Q: The target is the ascorbate-specific PTS system EIIA component from Atopobiaceae.

Target sequence: MLEEVLTEDLVETHYKAVDRDDAVREAGRLLVKKGVAKEEYIEAMIENVKVNGTYIVIAPGIAMPHARPEKGARGIGFALVSLADPVVFGHPKNDPVQLVIALCAIDHQTHLNALSDLAELLSDPVNVEKILQADTPAEVLEVTNRK

Starting minibinder sequence: NLKKKPSKEQVKELKEDIKEVIEEAKENGEKVKKNEESLEEIFKKLDKLLEKGENAKAIKLLIVKVGKVLAKAKKAQFKLIKVVISFMRRN

A model of the two together, with the target as the first chain:
């Protein structure tokens, strides 16, 4: 269930990122603060975005940074950061990015179930727009915790 | 979110894209697991779900069942997610 891995303390709204790496780092800081990832996971995500950016920007305006679990994953958590200003990630069609959802997981089944819920949510652009318009983490959760 | 039933051509393209994701993972040396269900069996279930308009179950079928095959092939797993979301969002 998405609500198990994407909690209020993993949501930040209208972050003013100075560039791509800053946006990814801020999402990673939420994962580290919650204790589901070590600091090294942040740099691993930034490196993965540099090398594999095409796979990271999964839909118009949406990036899903991640890294291999052995690069500092401690648990399971999805950190969601909406950006005050869109940021270029380098994708030929899906740029610029307005929503960053950083993923950390050590359990494939829980991860896949949460990814399924996230994919369903993101498949409706109305949900994405509501998330982008949300001013608080609680308002984001009203959208992401739909049954 | 499909607001109307996808065409047969669109479903065929989705299936071809999924097959390509799996084959590219193998070509790139990623670890692709053997699926308990054949891809053909999964696609038959997909057809039934899409015919009934059960989009959430179709997404879950693809992400969970095919994603399990790609559990150690993370690039391919995220390509699968991208393919599924793109298919569901088209209008």
């Amino acid at each position: 269930m998405l609500e198990e891995v994407l909690t209020e303390d993993l949501v930040e709204t209208h972050y003013k990122a100075v560039d791509r790496d800053d946006a990814v780092r801020e999402a990673g800081r939420l994962l580290v603060k919650k204790g589901v990832a070590k600091e090294e996971y942040i740099e691993a995500m930034i490196e993965n975005v540099k090398v594999n950016g095409t796979y990271i920007v999964i839909a118009p305006g949406i990036a899903m940074p991640h890294a291999r679990p052995e690069k500092g994953a401690r648990g399971i958590g999805f950190a969601l950061v909406s950006l005050a200003d869109p940021v270029v990630f380098g994708h030929p069609k899906n740029d610029p990015v307005q929503l960053v959802i950083a993923l950390c997981a050590i359990d494939h089944q829980t991860h896949l179930n949460a990814l399924s819920d996230l994919a369903e949510l993101l498949s409706d652009p109305v949900n994405v727009e509501k998330i982008l318009q949300a001013d608080t983490p609680a308002e984001v959760l009203e959208v992401t915790n739909r049954k | 979110n499909l607001k109307k039933k996808p065409s047969k051509e669109q479903v065929k393209e989705l299936k071809e894209d999924i097959k390509e994701v799996i084959e590219e993972a193998k070509e790139n040396g990623e670890k692709v697991k053997k699926n308990e269900e054949s891809l053909e069996e999964i696609f038959k279930k997909l057809d039934k779900l899409l015919e009934k308009g059960e989009n959430a179950k179709a997404i879950k079928l693809l992400i969970v069942k095919v994603g399990k095959v790609l559990a150690k092939a993370k690039k391919a797993q995220f390509k699968l997610i991208k393919v599924v979301i793109s298919f569901m969002r088209r209008n």

A: All structures and outcomes here are predictions from a model, not measurements, and real binding may differ.

Q: What does the first candidate, F78Y/K82E, do?

A: It is predicted to impair binding severely. In the starting binder's fourth helix, Phe78 rests against the target's Met64, His66 and Leu103, while Lys82 touches target Ile58 and hydrogen-bonds to His91. With a hydroxyl added and a charge reversed, the binder cannot be placed reliably, and neither substitution can be blamed alone.

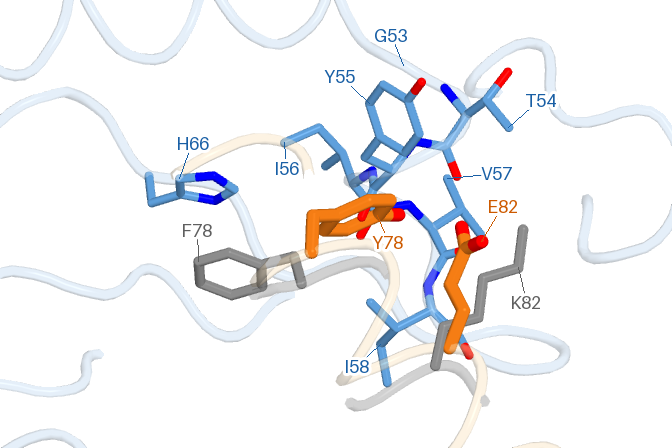
F78Y/K82E laid onto the earlier pose, with old side chains gray, new ones orange and target residues, including Tyr55, Ile58 and His66, blue. Throughout, dashed lines are the polar contacts of just the one model drawn; the description keeps to bonds found in a majority of the models.

Q: What about A56D/K75M?

A: This pair is predicted to impair binding. Binder Ala56, in the third helix, lies against target Glu120, so aspartate brings two negative charges together, a plausible cost. Binder position 75 also leaves target Tyr55 for His66, Ala67 and Arg68. Despite some new contacts elsewhere, binder Ile59 and Phe78 both lose packing.

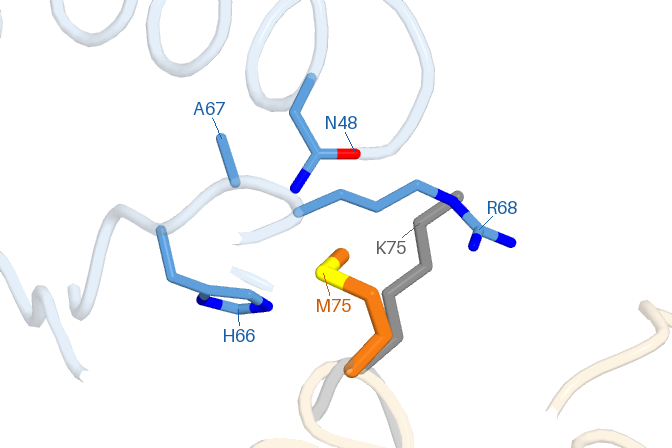
K75M near target His66, Ala67 and Arg68, with the old binder laid onto the new pose.

Q: How does K60Y fare?

A: It is predicted to impair binding greatly. Lys60, in the binder's third helix, only grazes target Asn113 and Ser116, yet tyrosine leaves no dependable binding arrangement. A rigid ring may fit poorly beside that target helix, though such light contacts do not settle the cause.

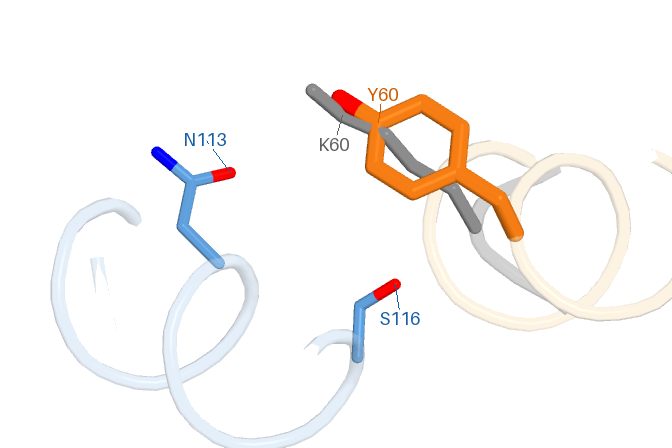
K60Y beside target Asn113 and Ser116.

Q: And A56Y?

A: Tyrosine here is predicted to impair binding sharply. It still touches target Glu120, but binder Ile59 loses target Ala119, and binder Ala71 loses target His108. The bulkier side chain may nudge the binder out of position.

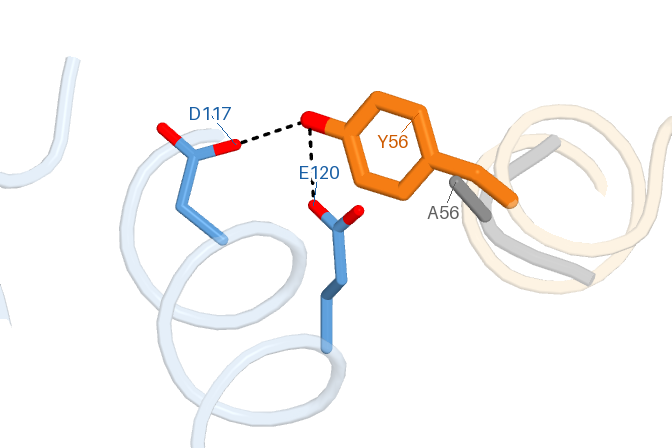
A56Y with target Asp117 and Glu120.

Q: What happens with I59T/G67I?

A: Together they are predicted to impair binding severely. Both sit in the binder's third helix, where Ile59 covers target Ala119 and Glu120, and Gly67 just reaches target Leu112. The new complex is too uncertain to read. Threonine offers less nonpolar surface and isoleucine needs more room than glycine, so either could be responsible.

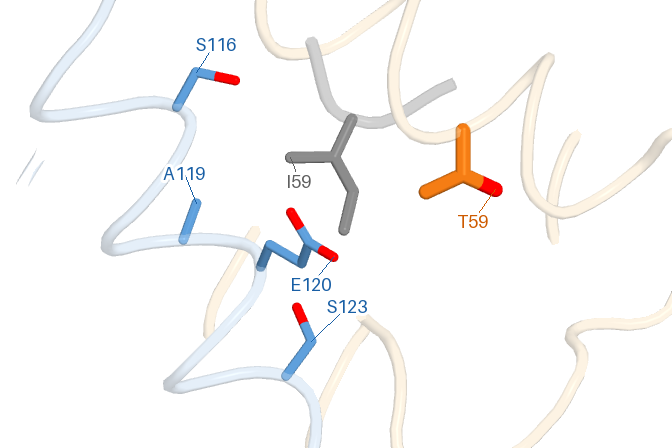
I59T laid onto the earlier pose, near target Ser116, Ala119, Glu120 and Ser123.

Q: What does A71I do?

A: It is predicted to improve binding greatly. Ala71, in a binder loop, touches target His108. Isoleucine keeps that contact and also reaches target Leu112, against which binder Val64 now settles too. The larger hydrophobic side chain probably covers a patch of target helix that alanine leaves open. This becomes the best design so far, and A71I is carried forward.

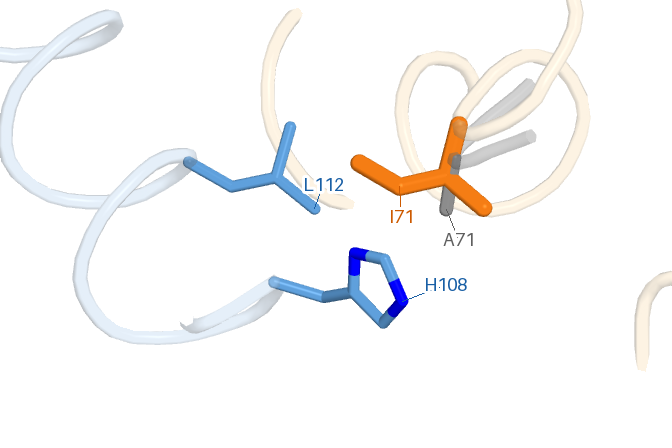
A71I with target His108 and Leu112.

Q: On that background, what about K60Q/I85Y?

A: This candidate is predicted to impair binding heavily. Ile85, in the binder's fourth helix, nestles against target Ala119 and Leu122, a nonpolar spot that may be too tight for tyrosine. However, no reliable placement emerges, and binder Lys60 changes too, so the cause is uncertain.

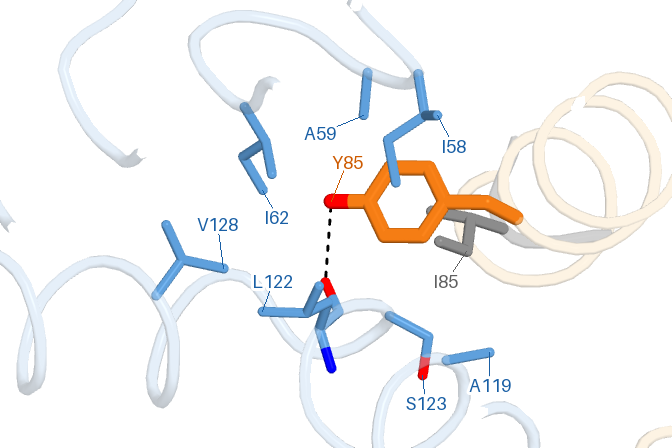
I85Y among target residues including Ile58, Ala119 and Leu122.

Q: How about V64Y?

A: It is predicted to impair binding by a wide margin. Binder Val64 sits against target Leu112, whereas tyrosine only skims Gln109, Leu112 and Asn113. Neighbouring binder Ile63 loses target Leu115 and Ala119. Binder Lys60 gains salt bridges to target Asp117 and Glu120, but these apparently cannot replace the hydrophobic packing.

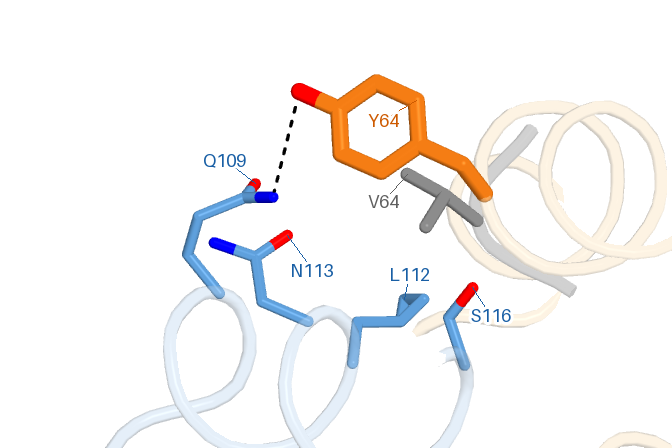
V64Y near target Gln109, Leu112 and Asn113.

Q: What comes of K60R/F78D?

A: The pair is predicted to impair binding drastically. In the best design so far, binder Phe78 is surrounded by the target's Tyr55, Ile58, Met64, His66 and Leu103. Aspartate would remove the ring and put a charge in that largely nonpolar pocket. That is a likely cost, but the new complex is unreliable and K60R may contribute.

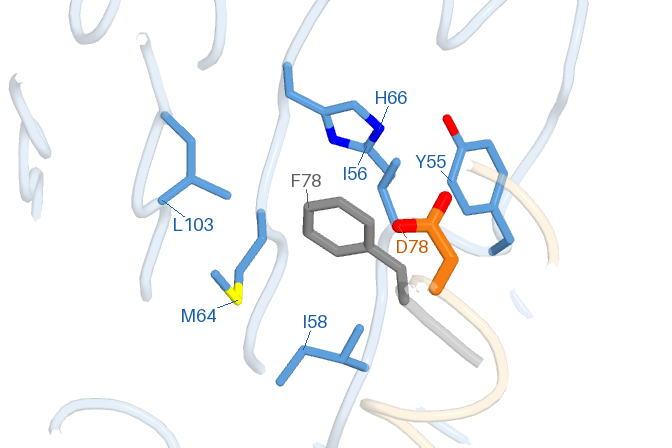
F78D laid onto the earlier pose, among target Tyr55, Ile58, Met64, His66 and Leu103.

Q: And K68R/F78Y?

A: These substitutions are predicted to impair binding. Binder Tyr78 keeps target Met64, His66 and Leu103 but loses Tyr55 and Ile58, suggesting that the hydroxyl fits awkwardly. Binder Lys68 lies along target Leu112, which arginine only brushes, and binder Arg89 loses target Pro125. Either substitution could account for the result.

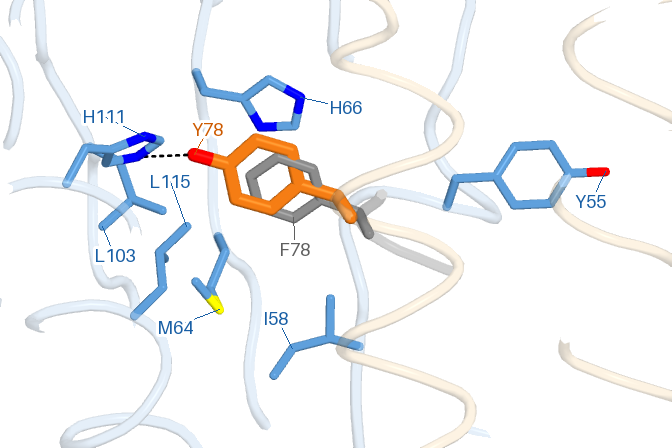
F78Y with target residues including Tyr55, Ile58, Met64 and His66.

Q: What does the charge reversal K74E do?

A: Predicted binding stays about the same. Lys74, in the binder's fourth helix, hardly reaches target Tyr55 and His66. Glutamate leans on target Arg68, and binder Gln77 gains a hydrogen bond to target His111, but these bring no clear benefit and the substitution is not kept.

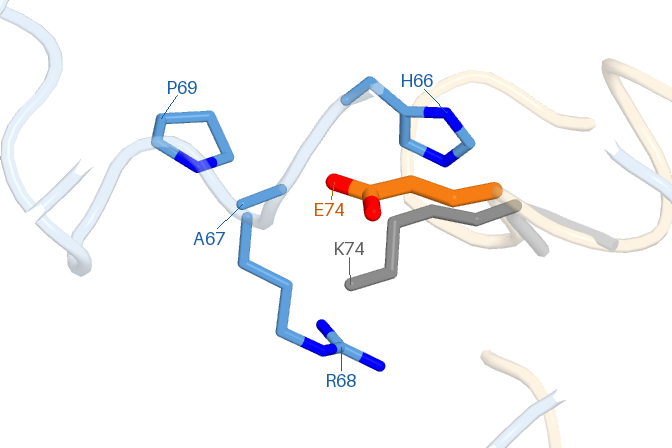
K74E near target His66, Ala67, Arg68 and Pro69.

Q: How does K60H/I63T turn out?

A: It is predicted to impair binding strongly. Binder Ile63 spans Leu115, Ser116 and Ala119 on a target helix, while the smaller, polar threonine retains only Ser116. Binder His60 hydrogen-bonds to that serine, and binder Arg89 loses target Pro125. Lost hydrophobic contact is a reasonable explanation, although I63T is not tested alone.

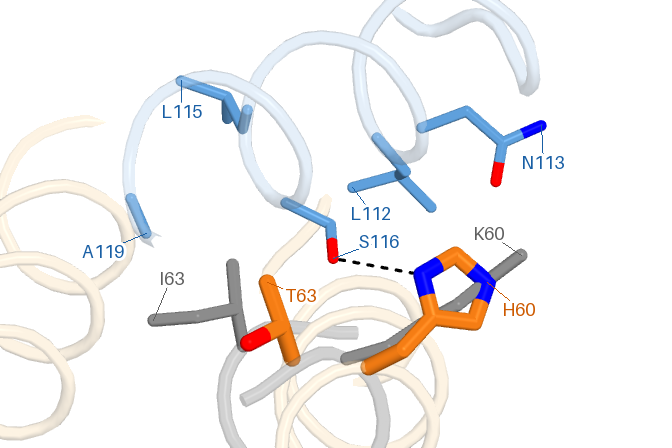
K60H/I63T facing target residues including Leu115, Ser116 and Ala119.

Q: What about K82E/M88F?

A: This combination is predicted to improve binding. Binder Glu82 keeps the contact with target Ile58 and hydrogen-bonds to Asn94 in a target loop, where lysine bonds to His91. Further along the fourth helix, binder Phe88 touches target Ser123 more lightly than methionine does. The new hydrogen bond may help, but the credit cannot be divided. K82E is evidently tolerable here, which casts suspicion on F78Y in the first candidate. Both substitutions join A71I in the best design so far.

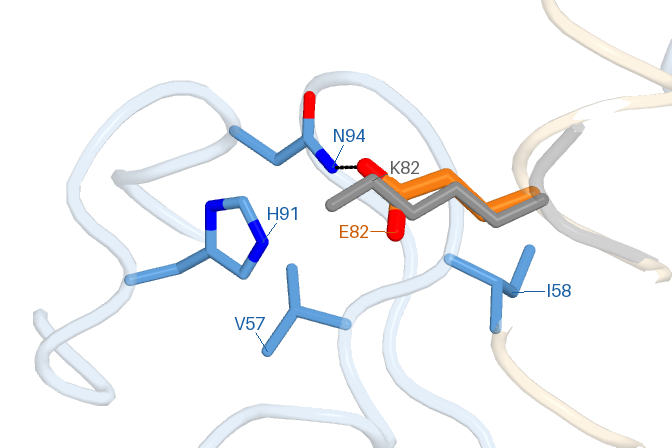
K82E with target Ile58, His91 and Asn94.

Q: From there, what does I85L do?

A: It is predicted to leave binding essentially unchanged. Leucine preserves the contacts with target Ala119 and Leu122 and adds Ser123, while binder Arg89 loses target Pro125. A similar aliphatic side chain seems to serve equally well, and binder Ile85 stays.

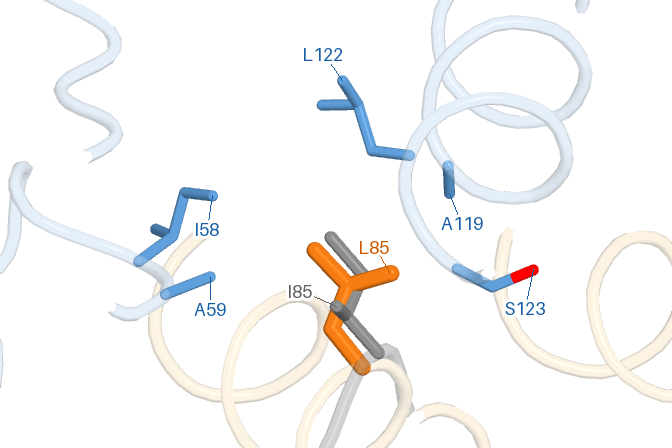
I85L beside target Ala119, Leu122 and Ser123.

Q: And E82D/F88L?

A: The two are predicted to impair binding severely. Binder Asp82 still touches target Ile58 but lacks the hydrogen bond to Asn94, perhaps because it is one carbon shorter than glutamate. Binder Leu88 rests on target Ser123, yet binder Ala56 loses target Glu120, and binder Ile59 and Ile63 lose target Ala119. Either substitution might cause that wider loosening.

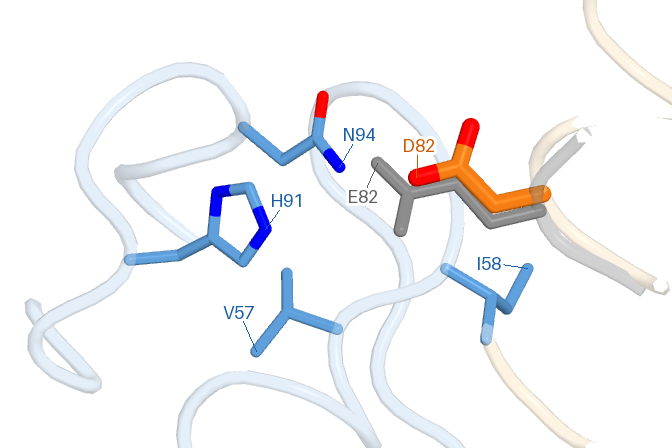
E82D with target Ile58, His91 and Asn94.

Q: What is the effect of K26E/K34E?

A: Little change in binding is predicted. Binder positions 26, in the first helix, and 34, in a loop, make no lasting contact with the target with either charge. The pair is not carried forward.

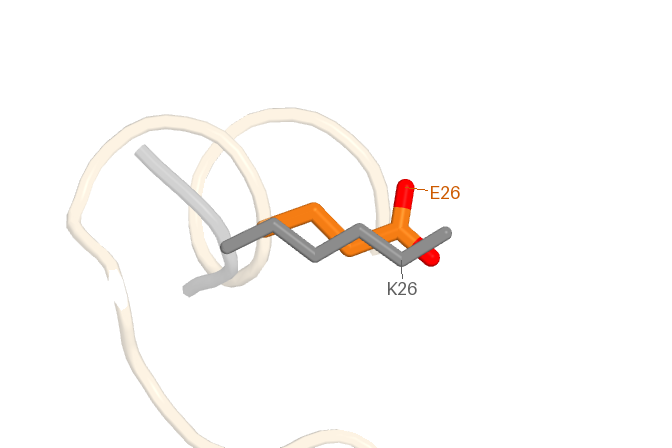
K26E, with no target residue close enough to be drawn.

Q: How about I85V/R90K?

A: Binding is predicted to hold roughly steady. Binder Val85, though smaller, still reaches target Ala119 and Leu122, and binder position 90 has no consistent target contact before or after. Neither substitution is kept.

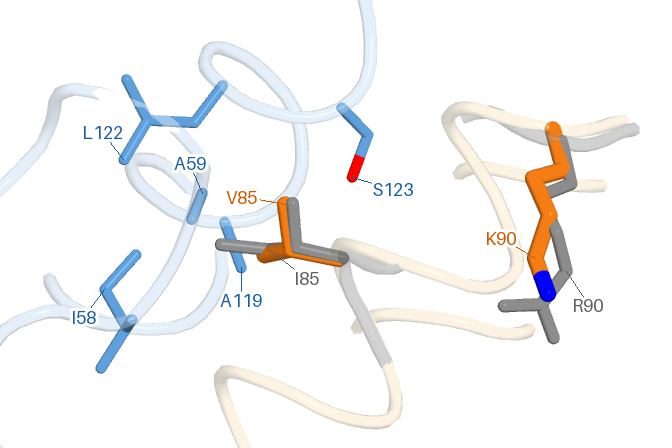
I85V/R90K with target residues including Ala119 and Leu122.

Q: What does I81M do?

A: It makes no appreciable difference to predicted binding. Ile81, in the binder's fourth helix, touches target Ile58 and Leu115, and methionine extends to Met64 and Ala119 as well. The cost of ordering a more flexible side chain may offset the added contact, and isoleucine stays.

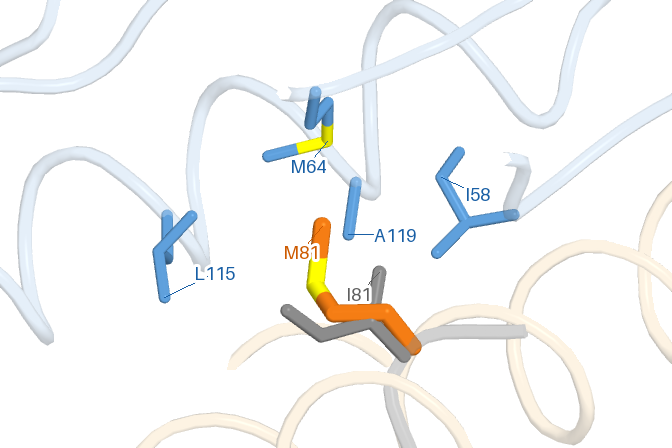
I81M among target Ile58, Met64, Leu115 and Ala119.

Q: Which design is best overall?

A: The one carrying A71I/K82E/M88F. Together these are predicted to improve binding greatly over the start, with a confidently modelled interface.

Final sequence: NLKKKPSKEQVKELKEDIKEVIEEAKENGEKVKKNEESLEEIFKKLDKLLEKGENAKAIKLLIVKVGKVLIKAKKAQFKLIEVVISFFRRN

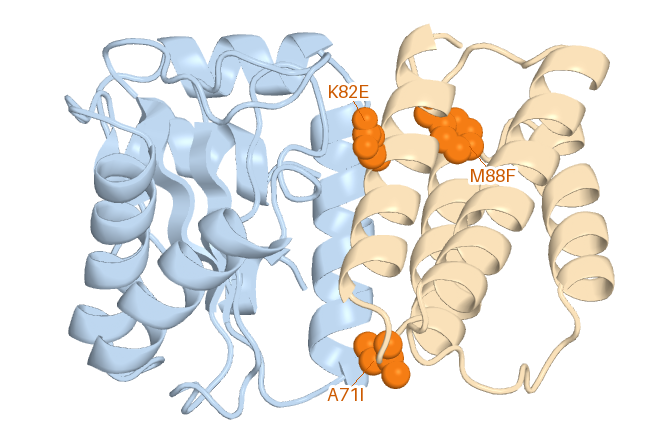
The whole final complex, with the target pale blue, the binder pale orange and side chains that differ from the start as orange spheres.

Q: What does this target want from a binder?

A: The predictions favor aliphatic side chains along the target's helical surface from His108 to Leu122, supplied by binder Ile59, Ile63, Ile71, Ile81 and Ile85. Isoleucine at 71 is the clearest single gain, while 85 also accepts leucine or valine, and 81 accepts methionine. They also favor binder Phe78 in the pocket around target Met64 and Leu103. Hydrogen bonds complete the modelled interface, from binder Lys68 to target Gln109, binder Glu82 to target Asn94, and binder Arg89 to the backbone of target Leu122, though Glu82 is favored only as tested with Phe88.

The predictions disfavor tyrosine at binder positions 56, 60 and 64. With less certainty, because the substitutions come in pairs, they also argue against an acid facing target Glu120 and, in the binder, threonine at 59 or 63, tyrosine or aspartate at 78, aspartate at 82 and tyrosine at 85.